# Designing a minibinder for a Bacillus acetyltransferase

The target is an acetyltransferase (GNAT) family protein from Bacillus, or possibly one domain of it.

Target sequence: MKVEARPYIGSLDESFLFDNYLSFRWDEVSAFSWSLEEKTTFLQMQFHLKQRSYQQQFPNLETFILTVDSEKVGHYMVAKTSSEIRLVDLFIIPAYRSKGIGSFVMKKLMKKAKENSQTMTLSVFYQNNQARKLYEKLGFVLEKEEVPYIKMRWNPFIGSIR

Starting binder sequence: NKKEKAFEEEVKDLENFIKILEKSDSEEAQEMAKWLKEALKELKESFKENGDFLDVIKKILKKLREW

In silico complex, binder last:
């Protein structure tokens, strides 16, 4: 299985990103006593708000489509400064989870951060204990709690000579 | 300019969604519409006073995630 990442192309990939957002959020809205159209419109509005907010918050935001054998299997978004790589978003479609794709992305970004003397940051929803445990296992530590999210950081030089 | 266009797009999207919520028979939708109307006022005030609205959008997204 060969995992590849390519740059996002808005006209070709926007619907895939929206589908990923729907998949990610659907269990959270399924309890609403709303029609399918109302639930979908609610998530579509939030998807657009989120996308525009990210572009304002992260002017150098880069979005990548993950593929396996040319099939779209996920996406991730990163924003870089001189001191850090921020993983803004990471999503793998359910059928391709637990196949090392997330690990591939994380290890690629962590290697790049180390090479450039950067730390790496991310935020995770506070109830997502599986992701928190995974990031802790990779060496991320809690930096800040901003309900409903927890910010975590990885420093490749912990224990380095000062 | 770019900030004014972005602001107008946010206002348009929020107003359109509020309109959809107001047509719903759901009490939850009516409550959300009411909250979003107040948030929209805050958005407009923030832009008018500071030329910025990002903090208000982040507040809206956090609230809706917790809804």
């Amino acid at each position: 299985m060969k995992v590849e990442a390519r740059p996002y192309i808005g006209s070709l990939d926007e619907s895939f990103l929206f589908d990923n957002y729907l998949s990610f959020r659907w269990d959270e809205v399924s309890a609403f006593s709303w029609s399918l159209e109302e639930k979908t419109t609610f998530l579509q509005m939030q998807f657009h708000l989120k996308q525009r907010s990210y572009q304002q918050q992260f002017p150098n935001l880069e979005t990548f489509i993950l593929t396996v054998d040319s099939e779209k299997v996920g996406h991730y978004m990163v924003a870089k400064t001189s001191s850090e790589i921020r993983l803004v978003d990471l999503f793998i479609i359910p059928a391709y989870r637990s196949k090392g794709i997330g690990s591939f992305v994380m290890k690629k970004l962590m290697k790049k951060a180390k090479e450039n003397s950067q730390t790496m940051t991310l935020s995770v929803f506070y109830q997502n204990n599986q992701a928190r445990k995974l990031y802790e296992k990779l060496g991320f530590v809690l930096e800040k709690e901003e309900v409903p999210y927890i910010k975590m950081r990885w420093n490749p030089f912990i224990g380095s000579i000062r | 300019n770019k900030k004014e266009k972005a602001f107008e797009e946010e206002v348009k999207d929020l107003e359109n969604f509020i309109k959809i919520l107001e047509k719903s028979d759901s009490e939850e939708a009516q409550e959300m519409a009411k909250w979003l109307k107040e948030a929209l006022k805050e958005l407009k005030e923030s832009f008018k006073e500071n030329g910025d609205f990002l903090d208000v959008i982040k507040k809206i997204l956090k609230k809706l995630r917790e809804w």

Every structure and every shift in binding described here is computed, not measured.

With lysine in place of the binder's Ala29, predicted binding drops sharply. The alanine, in helix 2, rests against the target's Trp34, where a long, charged side chain may be hard to fit. This candidate cannot be placed reliably on the target, so the starting design remains the current lead, on which the next candidate is built.

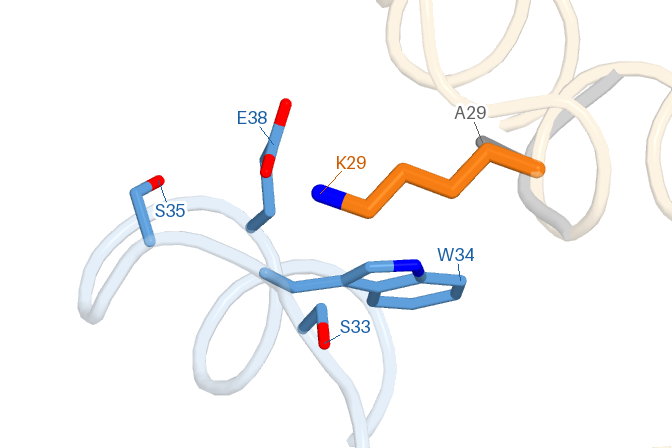
Lysine (orange) in place of Ala29 (gray), overlaid on the starting pose, with target residues including Trp34 and Glu38 in blue. Dashes in these pictures mark polar contacts in a single prediction; a bond that most other predictions lack is treated as absent in the text.

Arginine in place of Glu10, lysine in place of Ile20, glycine in place of Ser24 and methionine in place of Phe53 together hurt predicted binding badly. The original residues meet the target's Arg52, Thr41, Glu38 and Gln56, respectively. No dependable pose emerges, but one plausible cost is that Glu10's salt bridge gives way to two facing positive charges.

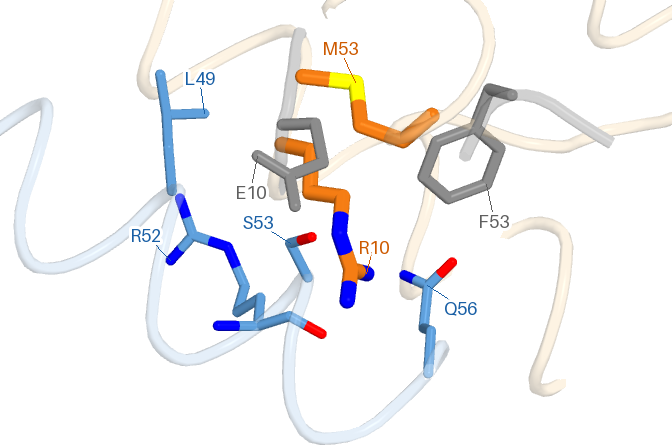
Binder Arg10 and Met53, overlaid on the starting pose, with target Leu49, Arg52, Ser53 and Gln56.

Judged against the current lead, a candidate with isoleucine in place of Ala29 has a far looser predicted hold. Its position on the target is uncertain. Isoleucine is uncharged, which suggests that bulk alone can cause trouble beside the target's Trp34 in this design.

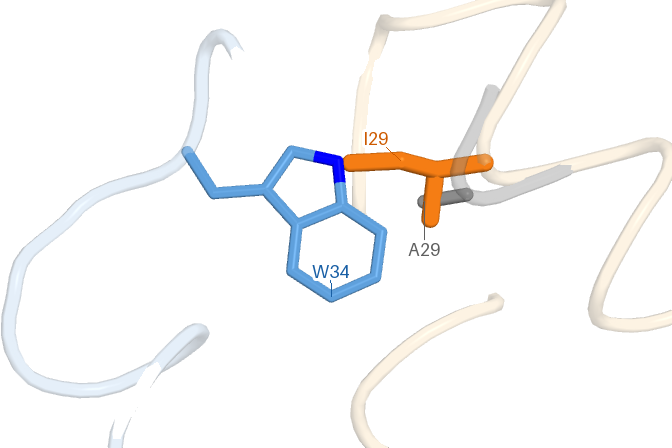
Isoleucine in place of Ala29, overlaid on the starting pose, with target Trp34.

Given leucine in place of Glu9, aspartate in place of Glu10, lysine in place of Ala29 and leucine in place of Lys58, predicted binding rises. In helix 1, Leu9 lies against the target's Arg52, which the glutamate only grazed. The shorter Asp10 keeps the salt bridge to that arginine and also meets the target's Leu49. In helix 3, Leu58 preserves the contact with the target's Gln57.

Lys29, so costly alone, now sits on the target's Trp34 and pairs with its Glu38, while the binder's Ser24 loses its hydrogen bond to that glutamate. The binder's Trp67 also takes over from Leu21 and Met32 against Trp34. What a side chain can do evidently depends on the rest of the design. All four changes carry forward into the current lead.

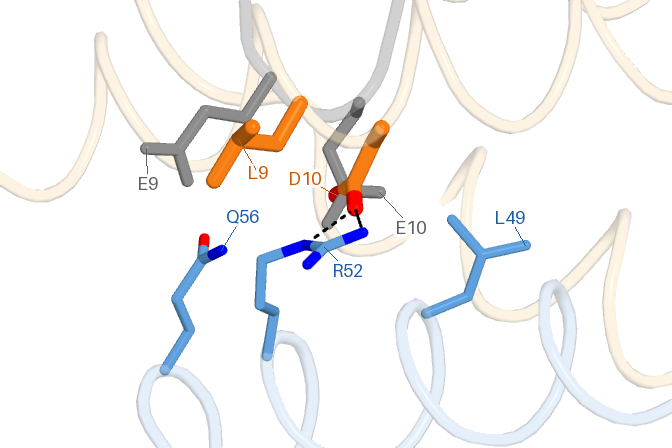
Aspartate in place of Glu10 and leucine in place of Glu9, with target Leu49, Arg52 and Gln56.

The next candidate has asparagine in place of both Asp13 and Leu58, histidine in place of Leu54 and tryptophan in place of Arg65, a set that hurts predicted binding. Neutral Asn13 gives up a salt bridge to the target's Arg52, and Trp65 loses the arginine's links to the target's Glu28 and Tyr149. His54 covers less of the target than leucine does. A new hydrogen bond from Asn58 to the target's Ser53 apparently cannot compensate.

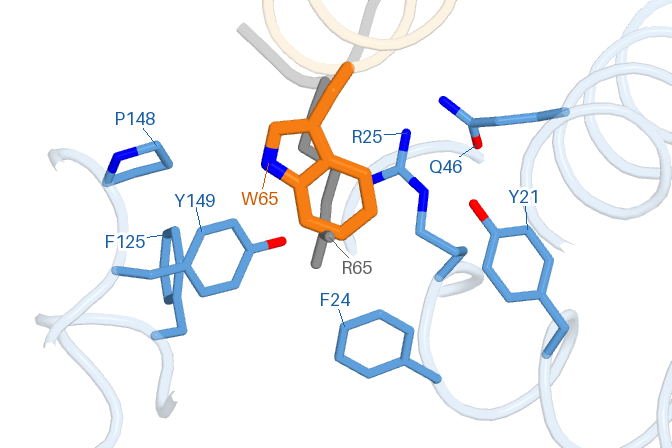
Tryptophan in place of Arg65, with target Phe24, Arg25, Phe125 and Tyr149.

With arginine in place of Lys2, glutamate in place of Leu9, glutamine in place of Arg65 and proline in place of Glu66, the modelled hold is looser than the current lead's. Glu9 gains a salt bridge to the target's Arg52, but the binder's Asp13 loses its own. Gln65 retains only the contact with the target's Arg25. Positions 2 and 66 have little or no contact, though proline may disturb the end of helix 3.

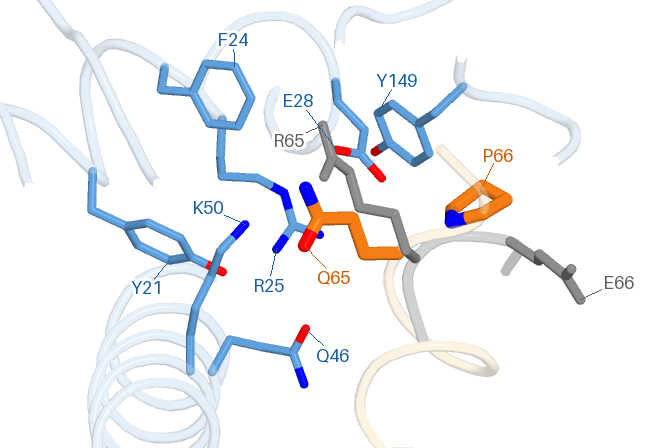
Binder Gln65 and Pro66, with target Arg25, Glu28 and Tyr149.

Given isoleucine in place of Lys3, glutamate in place of Leu9, leucine in place of Phe17 and valine in place of Ile20, computed binding falls steeply. In the current lead, Phe17 nestles against the target's Phe42 and Met45, and Ile20 against its Thr41. Shrinking both may leave this face of helix 1 underfilled, though there is no trustworthy pose to confirm it.

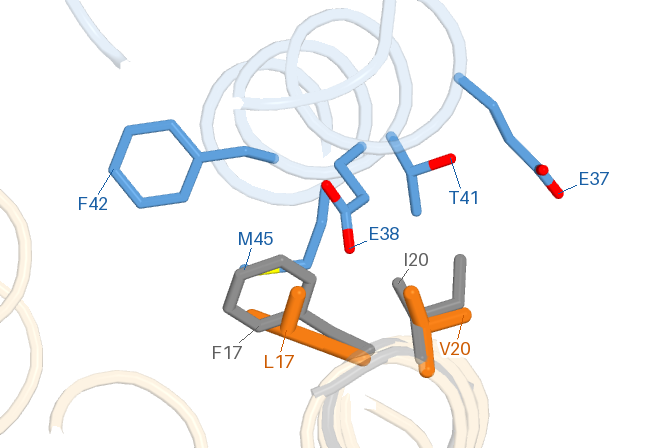
Binder Leu17 and Val20, overlaid on the lead's pose, with target Thr41, Phe42 and Met45.

Arginine in place of Lys2, phenylalanine in place of Leu54, glutamate in place of Arg65 and serine in place of Trp67 greatly hurt predicted binding. The new contacts are unresolved. Glu65 would bring a negative charge toward the target's Glu28, and serine would remove the ring that lies against the target's Trp34 and Phe42.

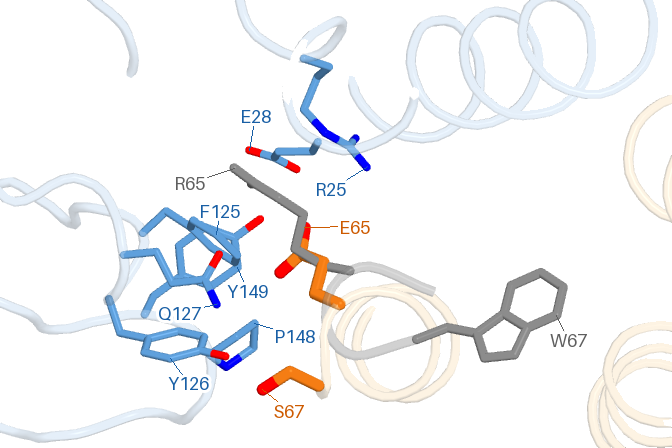
Binder Glu65 and Ser67, overlaid on the lead's pose, with target Arg25, Glu28 and Phe125.

Compared with the current lead, a candidate with aspartate in place of Lys3, tyrosine in place of both Leu61 and Glu66, and glycine in place of Arg65 has a much weaker expected grip. It finds no clear placement. Tyrosine may crowd Leu61's spot against the target's Gln46, Leu49 and Lys50, while glycine removes the arginine side chain and may loosen helix 3.

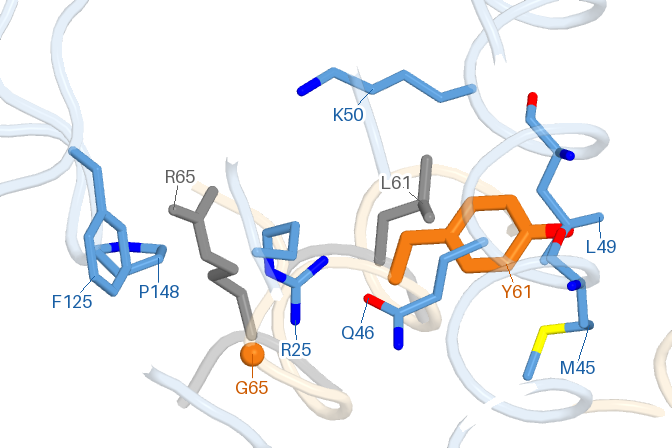
Binder Tyr61 and Gly65, overlaid on the lead's pose, with target Arg25, Gln46, Leu49 and Lys50.

With glutamate back in place of Asp10, predicted binding drops sharply, and the pose becomes uncertain. The charge is identical and the side chain just one carbon longer. This isolates aspartate as important to the current lead, probably because its reach suits both touching the target's Leu49 and pairing with its Arg52.

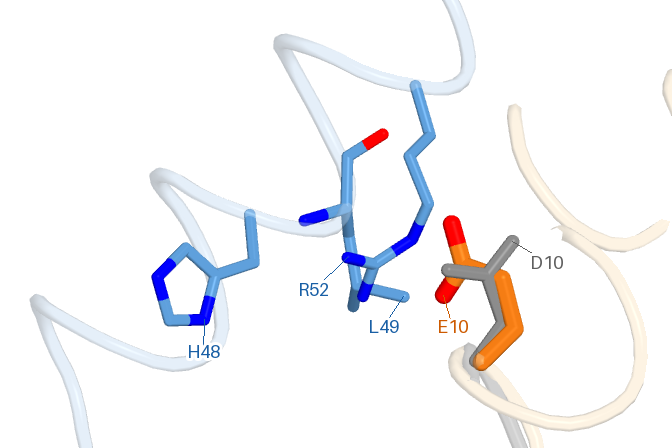
Glutamate in place of Asp10, overlaid on the lead's pose, with target His48, Leu49 and Arg52.

Next come glutamine in place of Asp10, lysine in place of Arg65, serine in place of Glu66 and phenylalanine in place of Trp67, which hurt modelled binding severely. With no reliable structure, only chemistry offers clues. Glutamine cannot form a salt bridge with the target's Arg52, and lysine lacks arginine's flat, hydrogen-bonding tip, which may matter near the target's Phe125 and Tyr149.

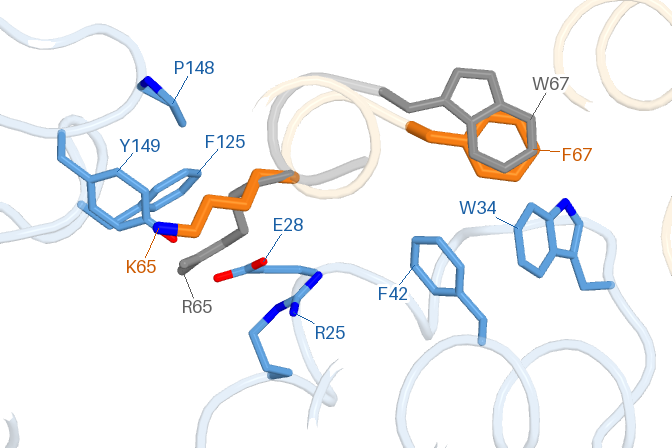
Binder Lys65 and Phe67, overlaid on the lead's pose, with target Glu28, Trp34, Phe42 and Tyr149.

With arginine in place of Ser24, asparagine in place of Lys29, isoleucine in place of Leu58 and phenylalanine in place of Leu61, the predicted hold is looser than the current lead's. From its loop, Arg24 picks up the target's Trp34 and Glu38 as Asn29 largely lets them go. Phe61 meets the same partners as leucine. In helix 1, Leu9 and Asp13 lose their interactions with the target's Arg52, which may outweigh the gains.

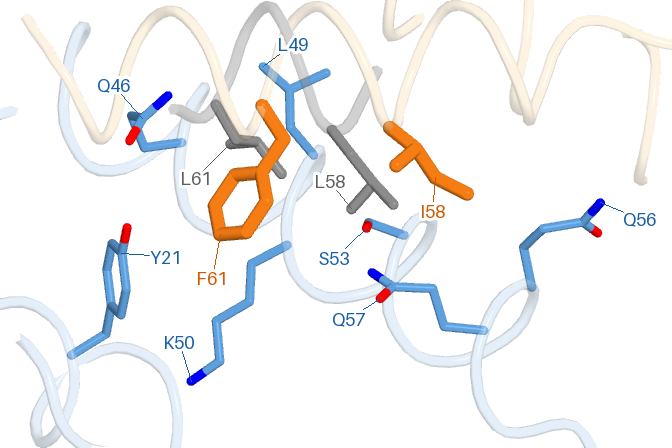
Binder Phe61 and Ile58, with target Gln46, Leu49, Lys50, Ser53 and Gln56.

Given lysine in place of Leu9, binding is predicted to fall steeply. Leucine lies along the target's Arg52, whereas lysine only brushes it, and the binder's Asp13 loses its salt bridge there. Lost packing and repulsion between positive charges are both likely contributors.

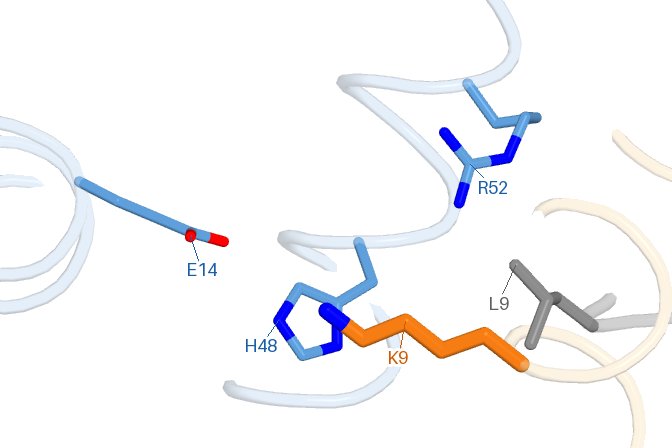
Lysine in place of Leu9, with target Glu14, His48 and Arg52.

Isoleucine in place of the binder's Leu14 greatly helps predicted binding. This helix 1 leucine only skims the target's Met45 and Leu49, while isoleucine settles against Leu49. The binder's Leu21 and Met32 regain the target's Trp34, and Met32 adds its Phe42, as the binder's Trp67 leaves both rings. Isoleucine is the same size but branches nearer the backbone, so shape is the likely cause. This candidate becomes the current lead.

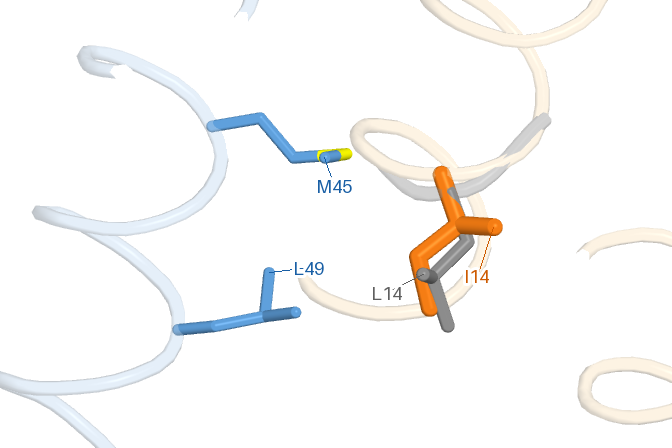
Isoleucine in place of Leu14, with target Met45 and Leu49.

Judged against the current lead, leucine in place of Ile20 leaves the predicted hold about the same. It keeps the contact with the target's Thr41 and adds one with its Glu38, so an extra contact need not bring a benefit. Ile20 stays.

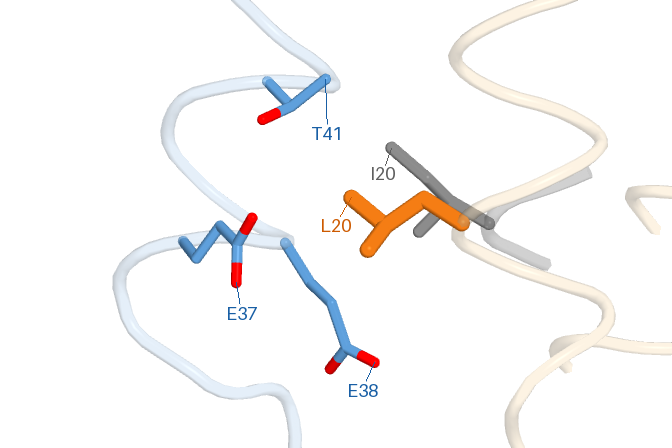
Leucine in place of Ile20, with target Glu37, Glu38 and Thr41.

With leucine in place of Phe17, tyrosine in place of Phe53, valine in place of Leu61 and lysine in place of Arg65, expected binding drops a long way, and no convincing pose results. The changes look conservative, but Phe17 now spans the target's Trp34, Thr41, Phe42 and Met45. Smaller side chains there and at binder position 61 could leave gaps.

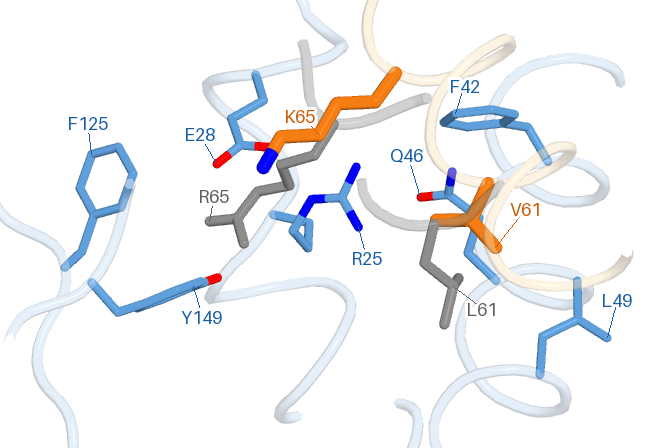
Binder Lys65 and Val61, with target Glu28, Gln46, Leu49 and Tyr149.

Tyrosine in place of each of Lys3, Asp10 and Leu64, along with valine in place of Leu58, hurts computed binding badly. The arrangement of the complex is unclear. Tyr10 cannot supply the negative charge for the target's Arg52, and Tyr64 may be too large where leucine meets the target's Phe42 and Gln46.

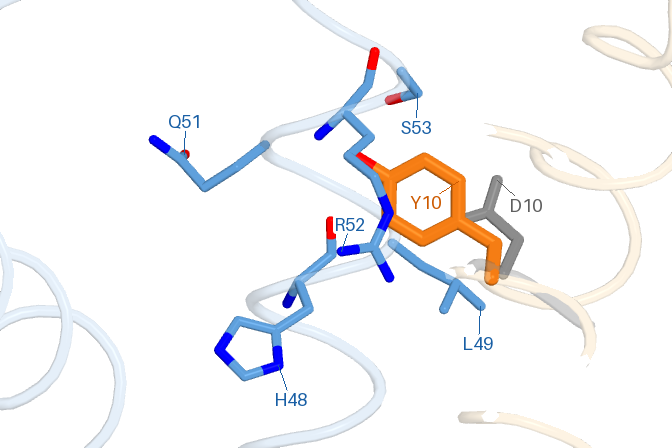
Tyrosine in place of Asp10, overlaid on the lead's pose, with target His48, Leu49 and Arg52.

Against the current lead, a candidate with glycine in place of Ile14 has a far looser modelled hold. Its packing on the target's Leu49 disappears, and binder residues Leu9, Asp13 and Leu58 also lose interactions. Glycine probably leaves a hollow and makes helix 1 more flexible.

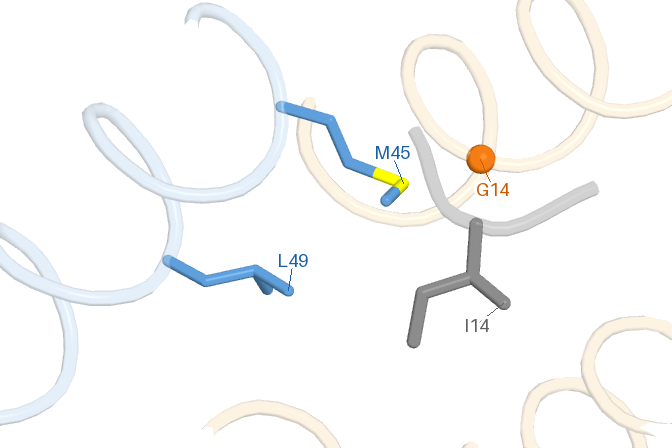
Glycine in place of Ile14, with target Met45 and Leu49.

Given methionine in place of both Leu9 and Phe17, lysine in place of Ile20 and tyrosine in place of Arg65, predicted binding falls sharply. Met9 still lies on the target's Arg52, but Met17 loses the target's Trp34 and Thr41, and Lys20 scarcely reaches that threonine. Tyr65 keeps the target's Phe125 without the arginine's salt bridge or hydrogen bond. Any of these losses could contribute.

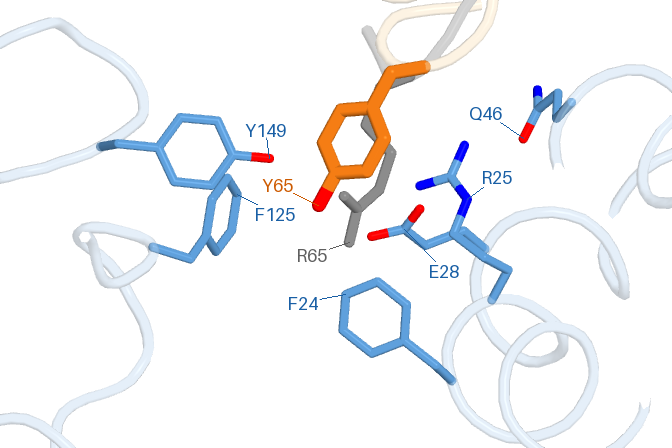
Tyrosine in place of Arg65, with target Arg25, Glu28, Phe125 and Tyr149.

The best design overall carries Leu9, Asp10, Ile14, Lys29 and Leu58. It is predicted to bind far better than the starting design, through a confidently modelled interface.

Final binder sequence: NKKEKAFELDVKDIENFIKILEKSDSEEKQEMAKWLKEALKELKESFKENGDFLDVILKILKKLREW

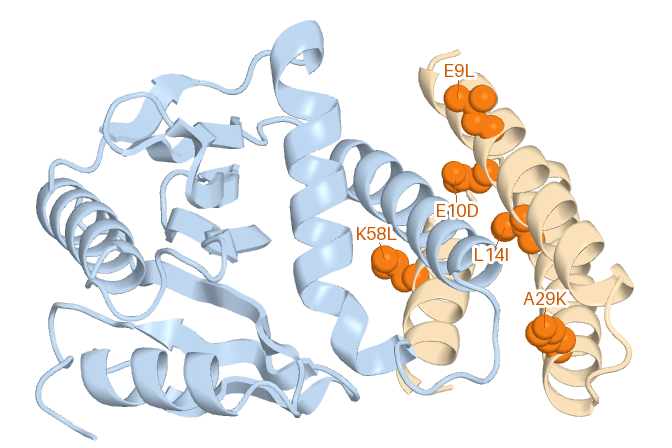
The whole final complex, with the target pale blue, the binder pale orange and the side chains that differ from the start as orange spheres.

Around the target's Leu49 and Arg52, the predictions favor leucine at binder position 9, the short acid aspartate at 10 and isoleucine at 14. Single changes support each, and argue against lysine at 9, glutamate at 10 and glycine at 14. The binder's Asp13 supplies another salt bridge to the same arginine.

Across the target's Trp34, Thr41, Phe42 and Met45, they favor a nonpolar binder face: aromatic Phe17, isoleucine or leucine at 20, Leu21 and Met32. The binder's Lys29 can pair with the target's Glu38, but it fares well only in designs that also have Asp10.

On helix 3, the favored design has leucines at 54, 58, 61 and 64, and Arg65 reaching the target's Glu28, Phe125 and Tyr149. The case for these and for Phe17 is less direct, since they are only ever changed in groups. Even so, the predictions favor keeping that arginine, and avoiding smaller side chains at 17 or larger, smaller or polar replacements for those leucines.